# A nanobody against the helix and strand edge of a Dabb family protein

The surface covered by this nanobody ran along a helix of the target, a Dabb family protein, continued onto the strand that follows it, and took in a nearby loop. It offered a mixture of polar side chains, small hydrophobic patches and exposed backbone.

Target sequence: MIRNITLVRARSGHDRARMQDILAQLRAMRIRGMIGLWAGSDLGLREGNWDYGIVADLDDAEAYRRYDTDAEHNRIRGELAPLVEQIARSQIEV

Starting nanobody sequence: QVQLVESGGGLVQPGRSLRLSCAASGYSGTFNFMAWYRQAPGKQRELVASIFTSGTINYADSVKGRFTISRDNGKNTVYLQMNSLKPEDTAVYYCNVDIGRYWGQGTQVTVSS

Computed backbone of the complex, before any changes:
């Protein structure tokens, strides 16, 4: 099982309400082989944290390929891109 | 390591055209998201155009009808055809792949008489 971890640093002054709508759309996605998706704002428990986190659990590499190429997912990514300064990603086995 | 190499910037007169290219190397697959951003003096970097392998394309309102983004997946290369250039298009243009993750060093575009 793959845990796909995405960290987002948002642009200064980004539309926070728009970002929450985008995160809600991500949480609502249904993709074959995606076990679940969790997305939210950073809690600020430590200085220097990134602004948002997105975690998707996927059955295997083929499920990740379906997730990465999914048309709804990529439409949502297109809405996300104007709000993003930087992204980091890590994919771990769980 | 992923490396992005931009080319095609320069100084041109208003109404002229430029074509920007950005080749990505150091990755064995195809990047799903490829984009051009720009940053004018004293302003924040902003999205100009984006393109996905699915065929989804987005443009900033200020460039619609004048700029065209395209890609060659075999070469991991993204292009920006800039027609009818205006002084307000003057900026450093940055290539981006993987939504905000990998950036080029930028290419200067200057539109002036």
């Amino acid at each position: 099982m793959i845990r796909n971890i995405t960290l987002v640093r948002a642009r200064s002054g980004h539309d926070r309400a728009r970002m929450q709508d985008i995160l809600a759309q991500l949480r609502a996605m249904r993709i074959r082989g995606m076990i679940g998706l969790w997305a939210g704002s950073d809690l600020g428990l430590r200085e220097g944290n990134w602004d948002y986190g997105i975690v998707a659990d996927l059955d295997d590499a083929e499920a990740y390929r379906r997730y990465d190429t999914d048309a709804e997912h990529n439409r949502i990514r297109g809405e996300l891109a104007p709000l993003v300064e930087q992204i980091a990603r890590s994919q771990i086995e769980v | 390591q992923v490396q992005l190499v931009e080319s095609g910037g320069g100084l041109v007169q208003p109404g002229r055209s430029l074509r920007l290219s950005c080749a990505a190397s150091g990755y064995s697959g195809t990047f799903n998201f490829m984009a051009w951003y720009r940053q004018a003096p004293g302003k924040q970097r902003e999205l100009v155009a984006s393109i996905f392998t699915s065929g989804t394309i987005n443009y900033a309102d200020s460039v619609k009808g004048r700029f065209t983004i395209s890609r060659d997946n075999g070469k991991n290369t993204v292009y920006l055809q800039m027609n009818s250039l205006k002084p307000e298009d003057t900026a450093v243009y940055y290539c981006n792949v993987d939504i905000g993750r990998y950036w080029g060093q930028g290419t200067q575009v200057t539109v002036s008489s």

Every structure and effect on binding described here is a computed estimate, and none was measured. Numbering is sequential along each chain and follows no antibody scheme.

The target's helical stretch ran from Asp68 to Pro82, its strand from Glu85 to Arg89, and the loop held Arg11 and Ser12. The binder's CDR1 and CDR2 loops faced the helix, CDR3 lay between helix and strand, and framework residues met the helix end and the loop. Each variant was made from the running best and compared with it.

## CDR1 and CDR2 along the helix

The first change was Ser54→Asp, at a CDR2 position with no steady target contact. The result was a large predicted gain, and the variant became the running best. Asp54 hydrogen-bonded to the target's Asn74 and packed against it, although the binder's Gln44 lost its hydrogen bond to target Arg11. A carboxylate is a good acceptor for an asparagine amide, which probably explains the gain.

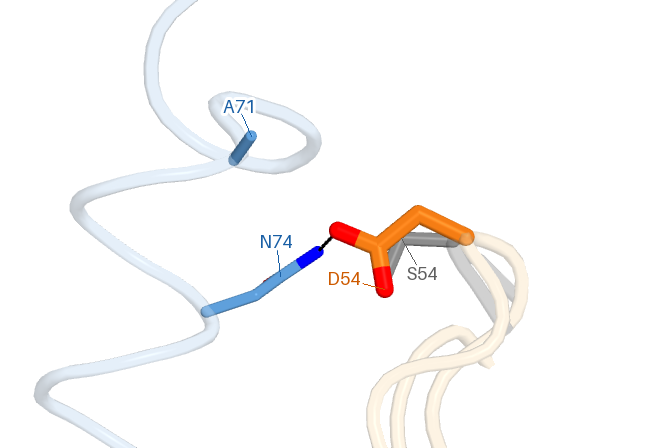
Ser54→Asp near target Ala71 and Asn74, with the old side chain in gray, the new one in orange and target residues in blue. Here and below, any dashes link polar atoms that lie close in one sampled model; the description keeps to bonds found in a majority of the models.

Phe52→Leu replaced a CDR2 ring that rested on the target's Asn74, Arg77 and Gly78. It was computed to be strongly unfavorable. Leucine kept only the Asn74 contact, apparently lacking the reach to span this part of the helix.

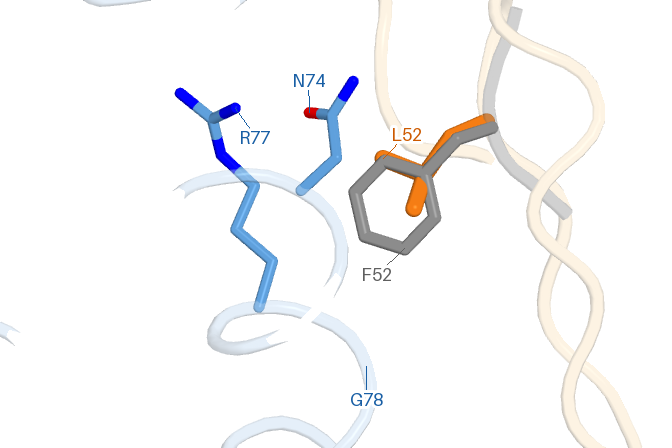
Phe52→Leu with target Asn74, Arg77 and Gly78.

In CDR1, Asn32 hydrogen-bonded to the target's Asp68 backbone and to Asn74. Asn32→Arg was predicted to be very harmful. The complex could not be modelled reliably, but a long, charged side chain plausibly fits poorly where a short amide had served.

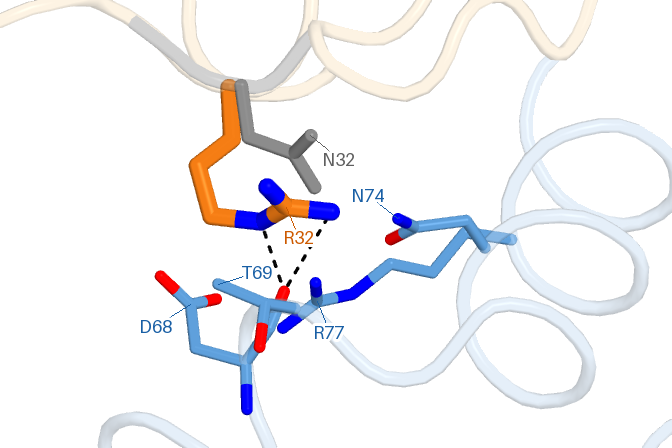
Asn32→Arg with target Asp68, Thr69, Asn74 and Arg77.

Asp54→Ala removed the carboxylate that bonded to and packed on target Asn74. A large predicted loss followed. Alanine made no lasting contact, and the binder's Asn58 came away from target Gly78. Together with the serine result, this suggested that the aspartate side chain itself mattered.

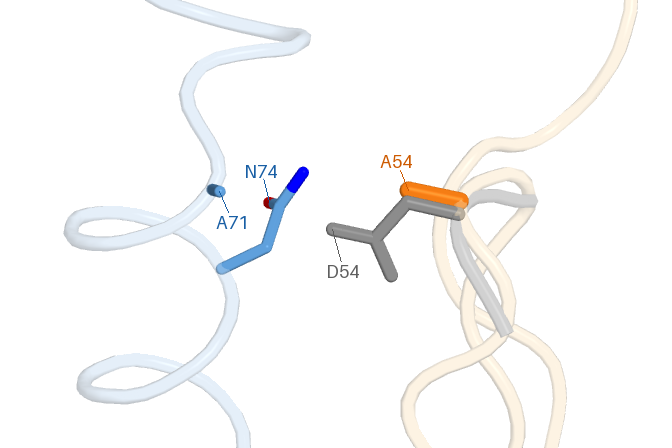
Asp54→Ala with target Ala71 and Asn74.

Asp54→Leu was paired with Thr56→Arg, changing both the binder's hydrogen-bond partner for target Asn74 and a neighbor that only grazed it. The pair was computed to be highly unfavorable and gave no dependable structure. Leucine cannot replace the carboxylate's bond, but the effects of the two changes could not be separated.

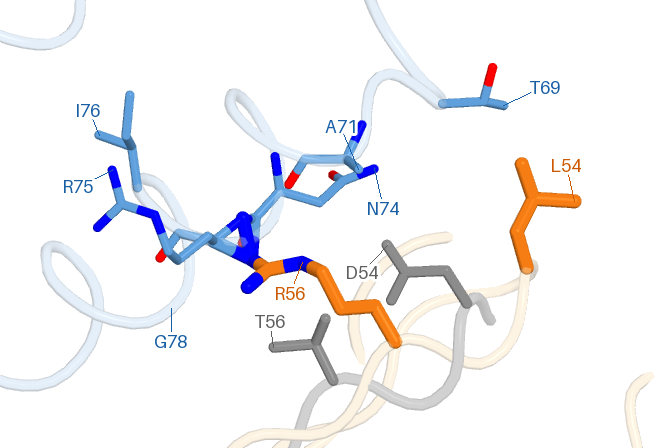
Asp54→Leu and Thr56→Arg with target Ala71, Asn74, Arg75 and Gly78.

Phe52→Met put a flexible chain in place of the ring lying over target Asn74, Arg77 and Gly78. It was predicted to be harmful, though less so than leucine. Methionine reached Asn74 and Arg77, but neither it nor the binder's Asn58 packed on Gly78, and new contacts from binder Phe33 and Gly100 did not compensate. Reaching Arg77 may have softened the loss.

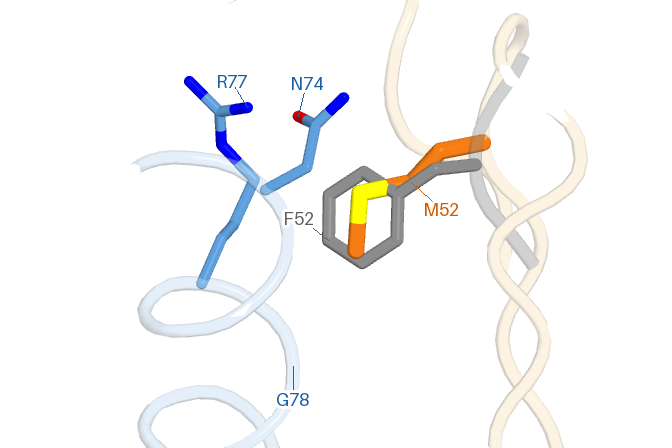
Phe52→Met with target Asn74, Arg77 and Gly78.

## CDR3 beside the strand

The binder's Gly100 only brushed target Glu85, Gln86 and Ile87. Changing it, Gly100→Asn, brought a predicted loss. Asparagine bonded to the target's Val84 backbone, but binder Ile99 left Val84, and framework Tyr37 and Gln44 lost their bonds to the backbone of target Ala81 and Ser12. Making room for a side chain seems to have shifted the binder.

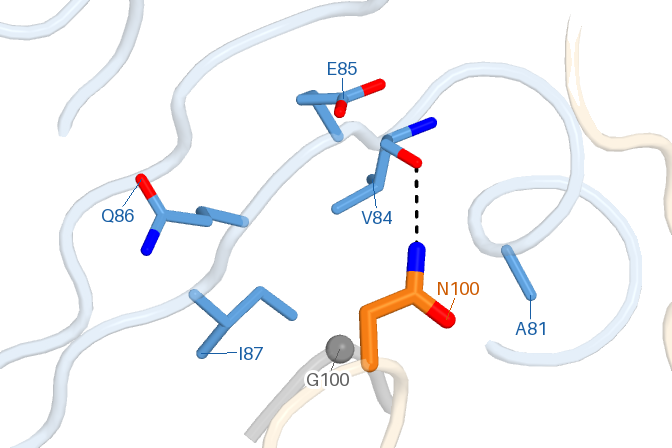
Gly100→Asn with target Ala81, Val84, Glu85, Gln86 and Ile87.

Gly100→Arg placed a longer, charged residue at the same lightly touching position. This was computed to be unfavorable. Arginine packed on target Val84 and Glu85 and formed a salt bridge with Glu85, but sat near the like charge of target Arg11. The same framework bonds to Ala81 and Ser12 disappeared, so the new contacts probably cost more than they supplied.

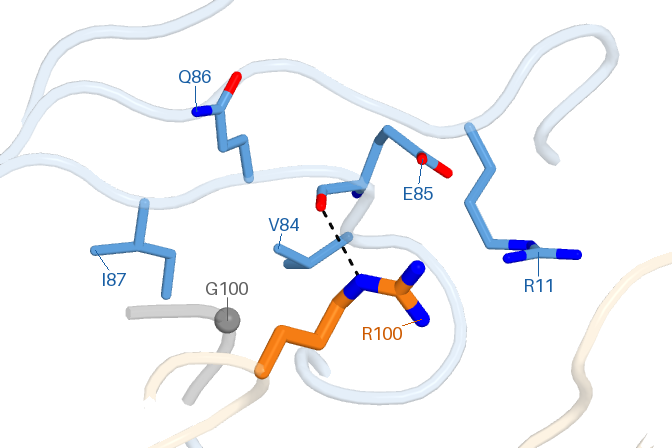
Gly100→Arg with target Arg11, Val84, Glu85, Gln86 and Ile87.

## Helix and strand contacts across the CDRs

Asn32→Asp kept the shape of the CDR1 residue that bonded to target Asn74 and the Asp68 backbone. The predicted loss was large, and the binder's placement became uncertain. Aspartate lacks the amide's hydrogen-bond donor and would bring negative charge near Asp68, and either could be responsible.

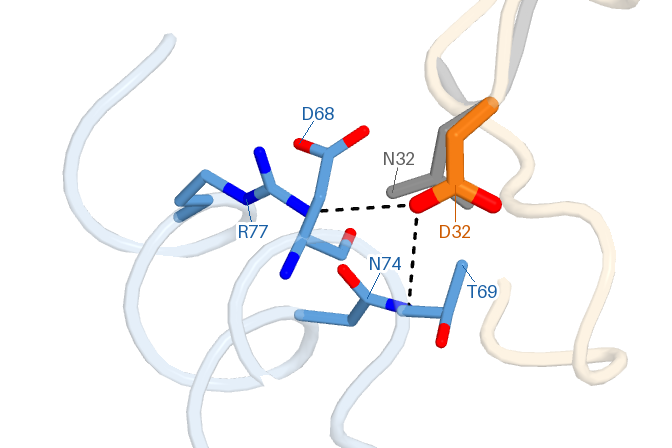
Asn32→Asp with target Asp68, Thr69, Asn74 and Arg77.

Phe52→Gln came together with Arg101→Pro. The phenylalanine had covered target Asn74, Arg77 and Gly78, while the CDR3 arginine sat close to the like charge of target Arg89. The pair was computed to be favorable and became the running best. Gln52 packed on Asn74 and hydrogen-bonded to its backbone and to Arg77, while Pro101 just skimmed target Gln86. The binder's Asp98 traded its salt bridge with Arg89 for a backbone hydrogen bond, and Tyr37 lost its bond to target Ala81. Polar pairing on the helix, relief of repulsion, or both may have helped.

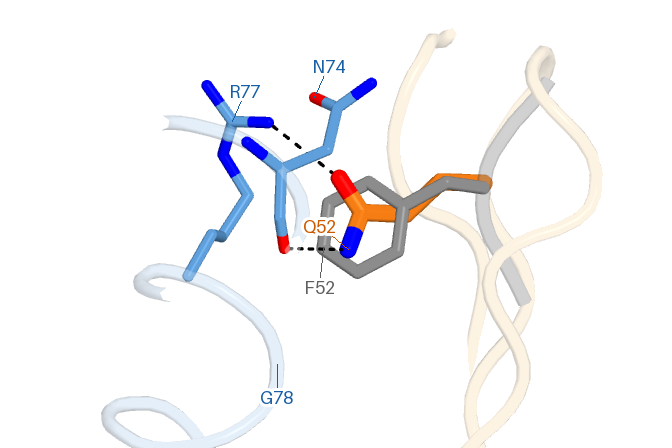
Phe52→Gln with target Asn74, Arg77 and Gly78.

Pro101→Thr then replaced the proline that had so little contact with target Gln86. It was predicted to be helpful and was carried forward as the running best. The backbone of Thr101 hydrogen-bonded to Gln86. The Asp98 salt bridge and Tyr37 bond returned, and binder Arg45 bonded to the target's Glu85 backbone. Unlike proline, threonine has a backbone NH and more freedom to bend, which may have let CDR3 settle against the strand.

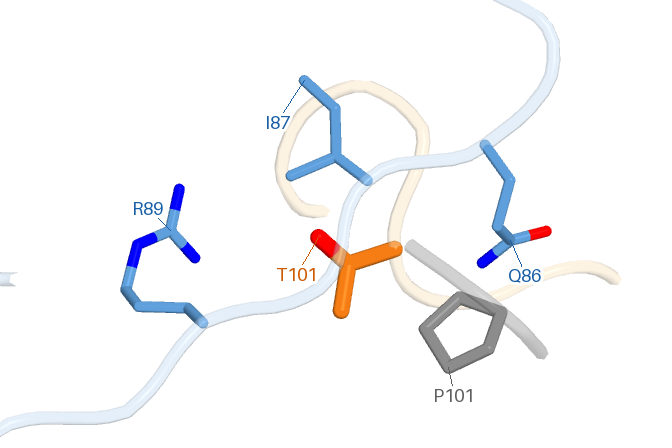
Pro101→Thr with target Gln86, Ile87 and Arg89.

In this running best, the backbones of binder Gly100 and Thr101 both bonded to target Gln86, and Gly100 also paired with the Ile87 backbone. Gly100→Tyr with Thr101→Trp was computed to be very unfavorable. No trustworthy arrangement emerged. Adjacent large rings may have crowded the strand, though this variant could not apportion the effect.

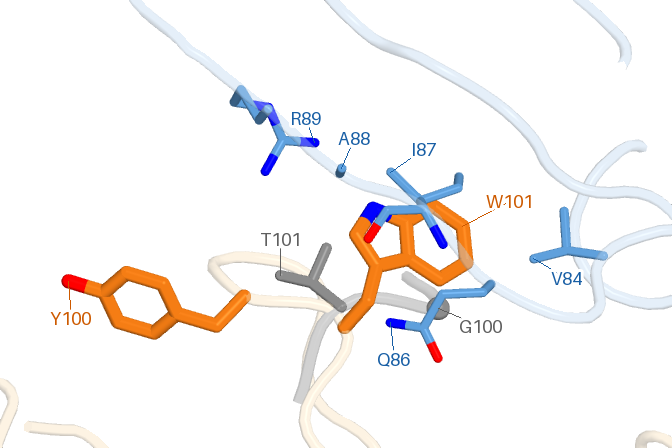
Gly100→Tyr and Thr101→Trp, overlaid on the earlier design's pose, with target Val84, Gln86, Ile87 and Arg89.

Gly100→Ser added only a small side chain to the residue bonded to target Gln86 and Ile87. It produced a large predicted loss. Serine lost those bonds and barely reached target Arg89, while the Asp98 salt bridge and the Tyr37 and Arg45 bonds to Ala81 and Glu85 vanished. The fit probably depended on glycine's minimal size or unusual backbone flexibility.

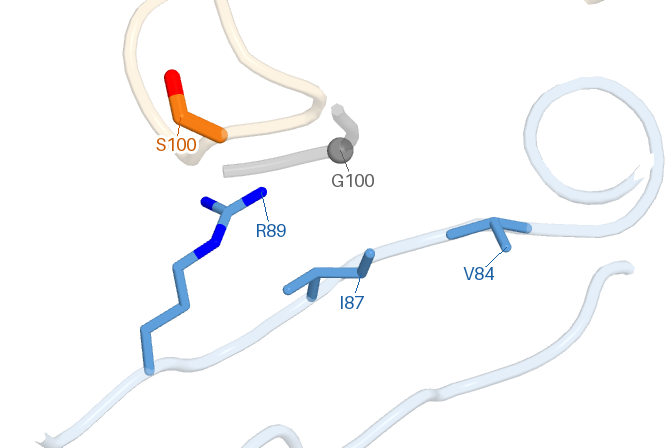
Gly100→Ser with target Val84, Ile87 and Arg89.

Gln52→Asn shortened the binder's link to target Asn74 and Arg77, while Gly100→Leu altered its backbone partner for Gln86 and Ile87. Together they were predicted to be severely harmful, leaving no reliable model. Leucine may have obstructed the strand pairing and asparagine may have fallen short of Arg77, but neither was tested alone.

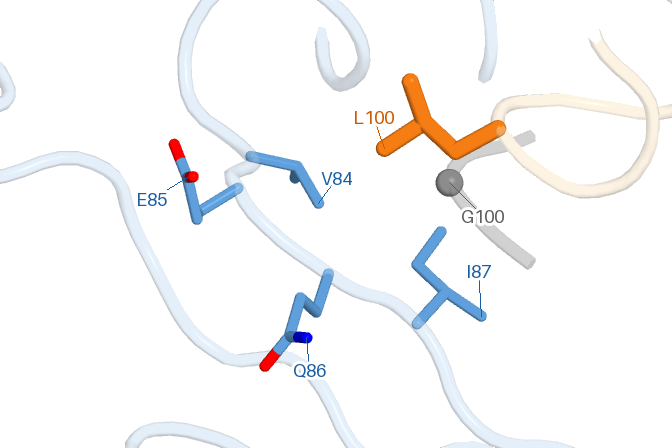
Gly100→Leu with target Val84, Glu85, Gln86 and Ile87.

The binder's Ile99 nestled among target Arg77, Leu80, Ala81 and Ile87, between helix and strand. Ile99→Pro was computed to be strongly unfavorable. Proline retained Arg77 and Ala81 but missed Leu80 and Ile87, and binder Asn32 lost its bond to target Asp68. The compact ring likely left this hydrophobic recess underfilled and may also have distorted the loop.

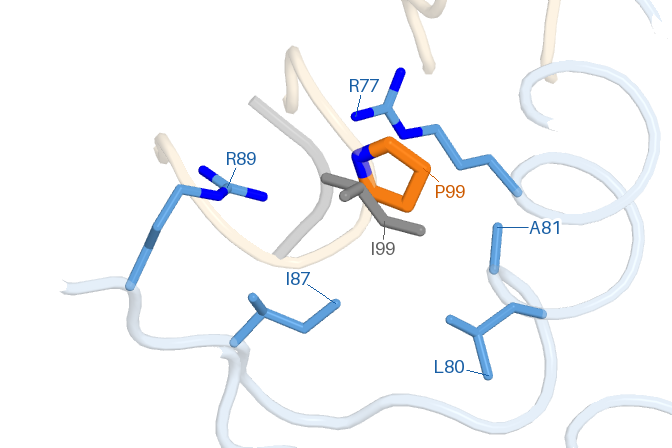
Ile99→Pro with target Arg77, Leu80, Ala81 and Ile87.

Asn32→Ile exchanged the amide bonded to target Asp68 and Asn74 for a branched hydrocarbon. The outcome was a predicted loss. Isoleucine made only glancing contact with target Asp68, Thr69, Asn74 and Arg77. Losing the hydrogen bonds was the likely cost, although being uncharged may have made it less disruptive than arginine or aspartate.

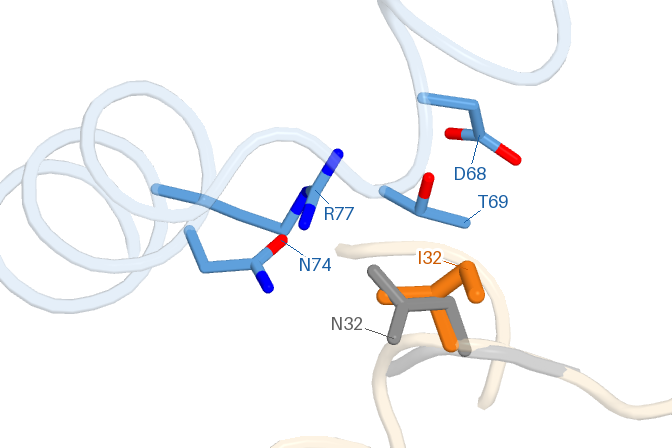
Asn32→Ile with target Asp68, Thr69, Asn74 and Arg77.

Asn32→Arg was combined with Gly100→His, altering the binder's links to Asp68 and Asn74 on the helix and to Gln86 and Ile87 on the strand. The predicted loss was large, with no well-defined complex. Arg32 alone had done similar damage in an earlier design, so histidine's share remained unknown.

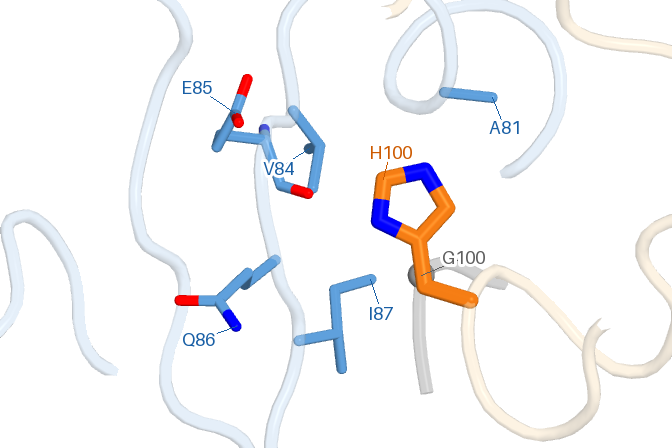
Gly100→His with target Ala81, Val84, Glu85, Gln86 and Ile87.

Gly100→Tyr, on its own, replaced the glycine bonded to target Gln86 and Ile87. It was predicted to be very harmful. Tyrosine packed along target Val84, Glu85 and Gln86 and bonded to the Val84 and Glu85 backbone. However, the Ile87 pairing went, as did the framework's bonds to the backbone of Ala81, Ser12 and Glu85. Local contacts again seemed to come at the expense of the wider fit.

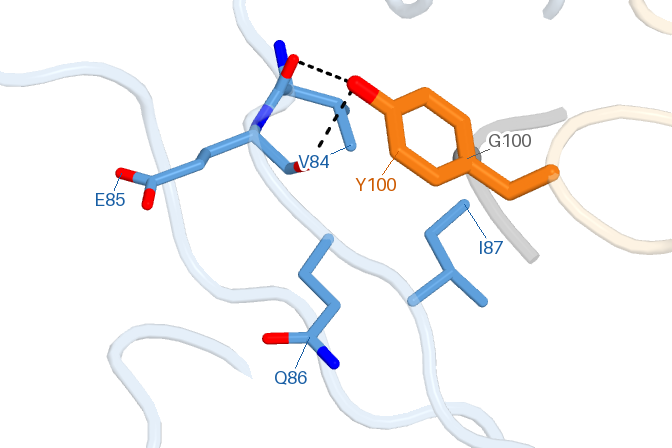
Gly100→Tyr with target Val84, Glu85, Gln86 and Ile87.

## The whole interface

The best design overall carried Phe52→Gln, Ser54→Asp and Arg101→Thr, the last reached by way of proline. It showed a large predicted gain over the start, and its interface was modelled with confidence.

Final nanobody sequence: QVQLVESGGGLVQPGRSLRLSCAASGYSGTFNFMAWYRQAPGKQRELVASIQTDGTINYADSVKGRFTISRDNGKNTVYLQMNSLKPEDTAVYYCNVDIGTYWGQGTQVTVSS

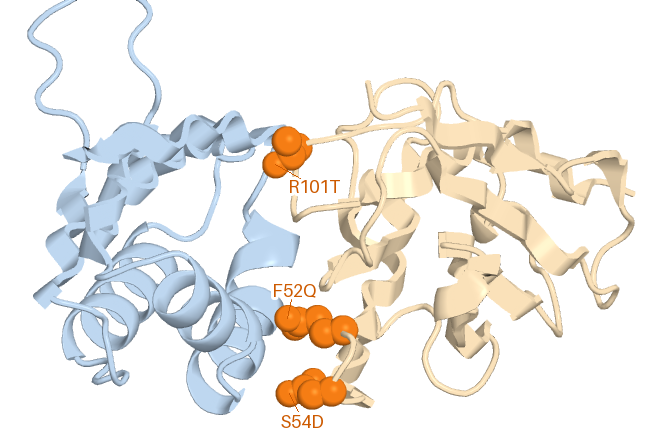
The whole final complex, with the target in pale blue, the binder in pale orange and side chains that differ from the start as orange spheres.

Along the helix, the predictions favored polar partners around target Asn74: a neutral amide at binder position 32, an aspartate at 54, and a residue at 52 that also reaches Arg77. Glutamine filled that role, although its gain came in a paired change. Between helix and strand, they favored a hydrophobic side chain at 99, with isoleucine reaching target Leu80 and Ile87.

Along the strand, the predictions favored close backbone contact, with glycine at binder position 100 and threonine over proline at 101. Binder Asp98 paired with target Arg89, and framework Tyr37, Gln44 and Arg45 bonded to exposed target backbone, though these positions were never varied. The changes to avoid were charge or hydrocarbon at 32, loss of the carboxylate at 54, leucine or methionine at 52, proline at 99, and any of the side chains tried at 100, even those that made new contacts.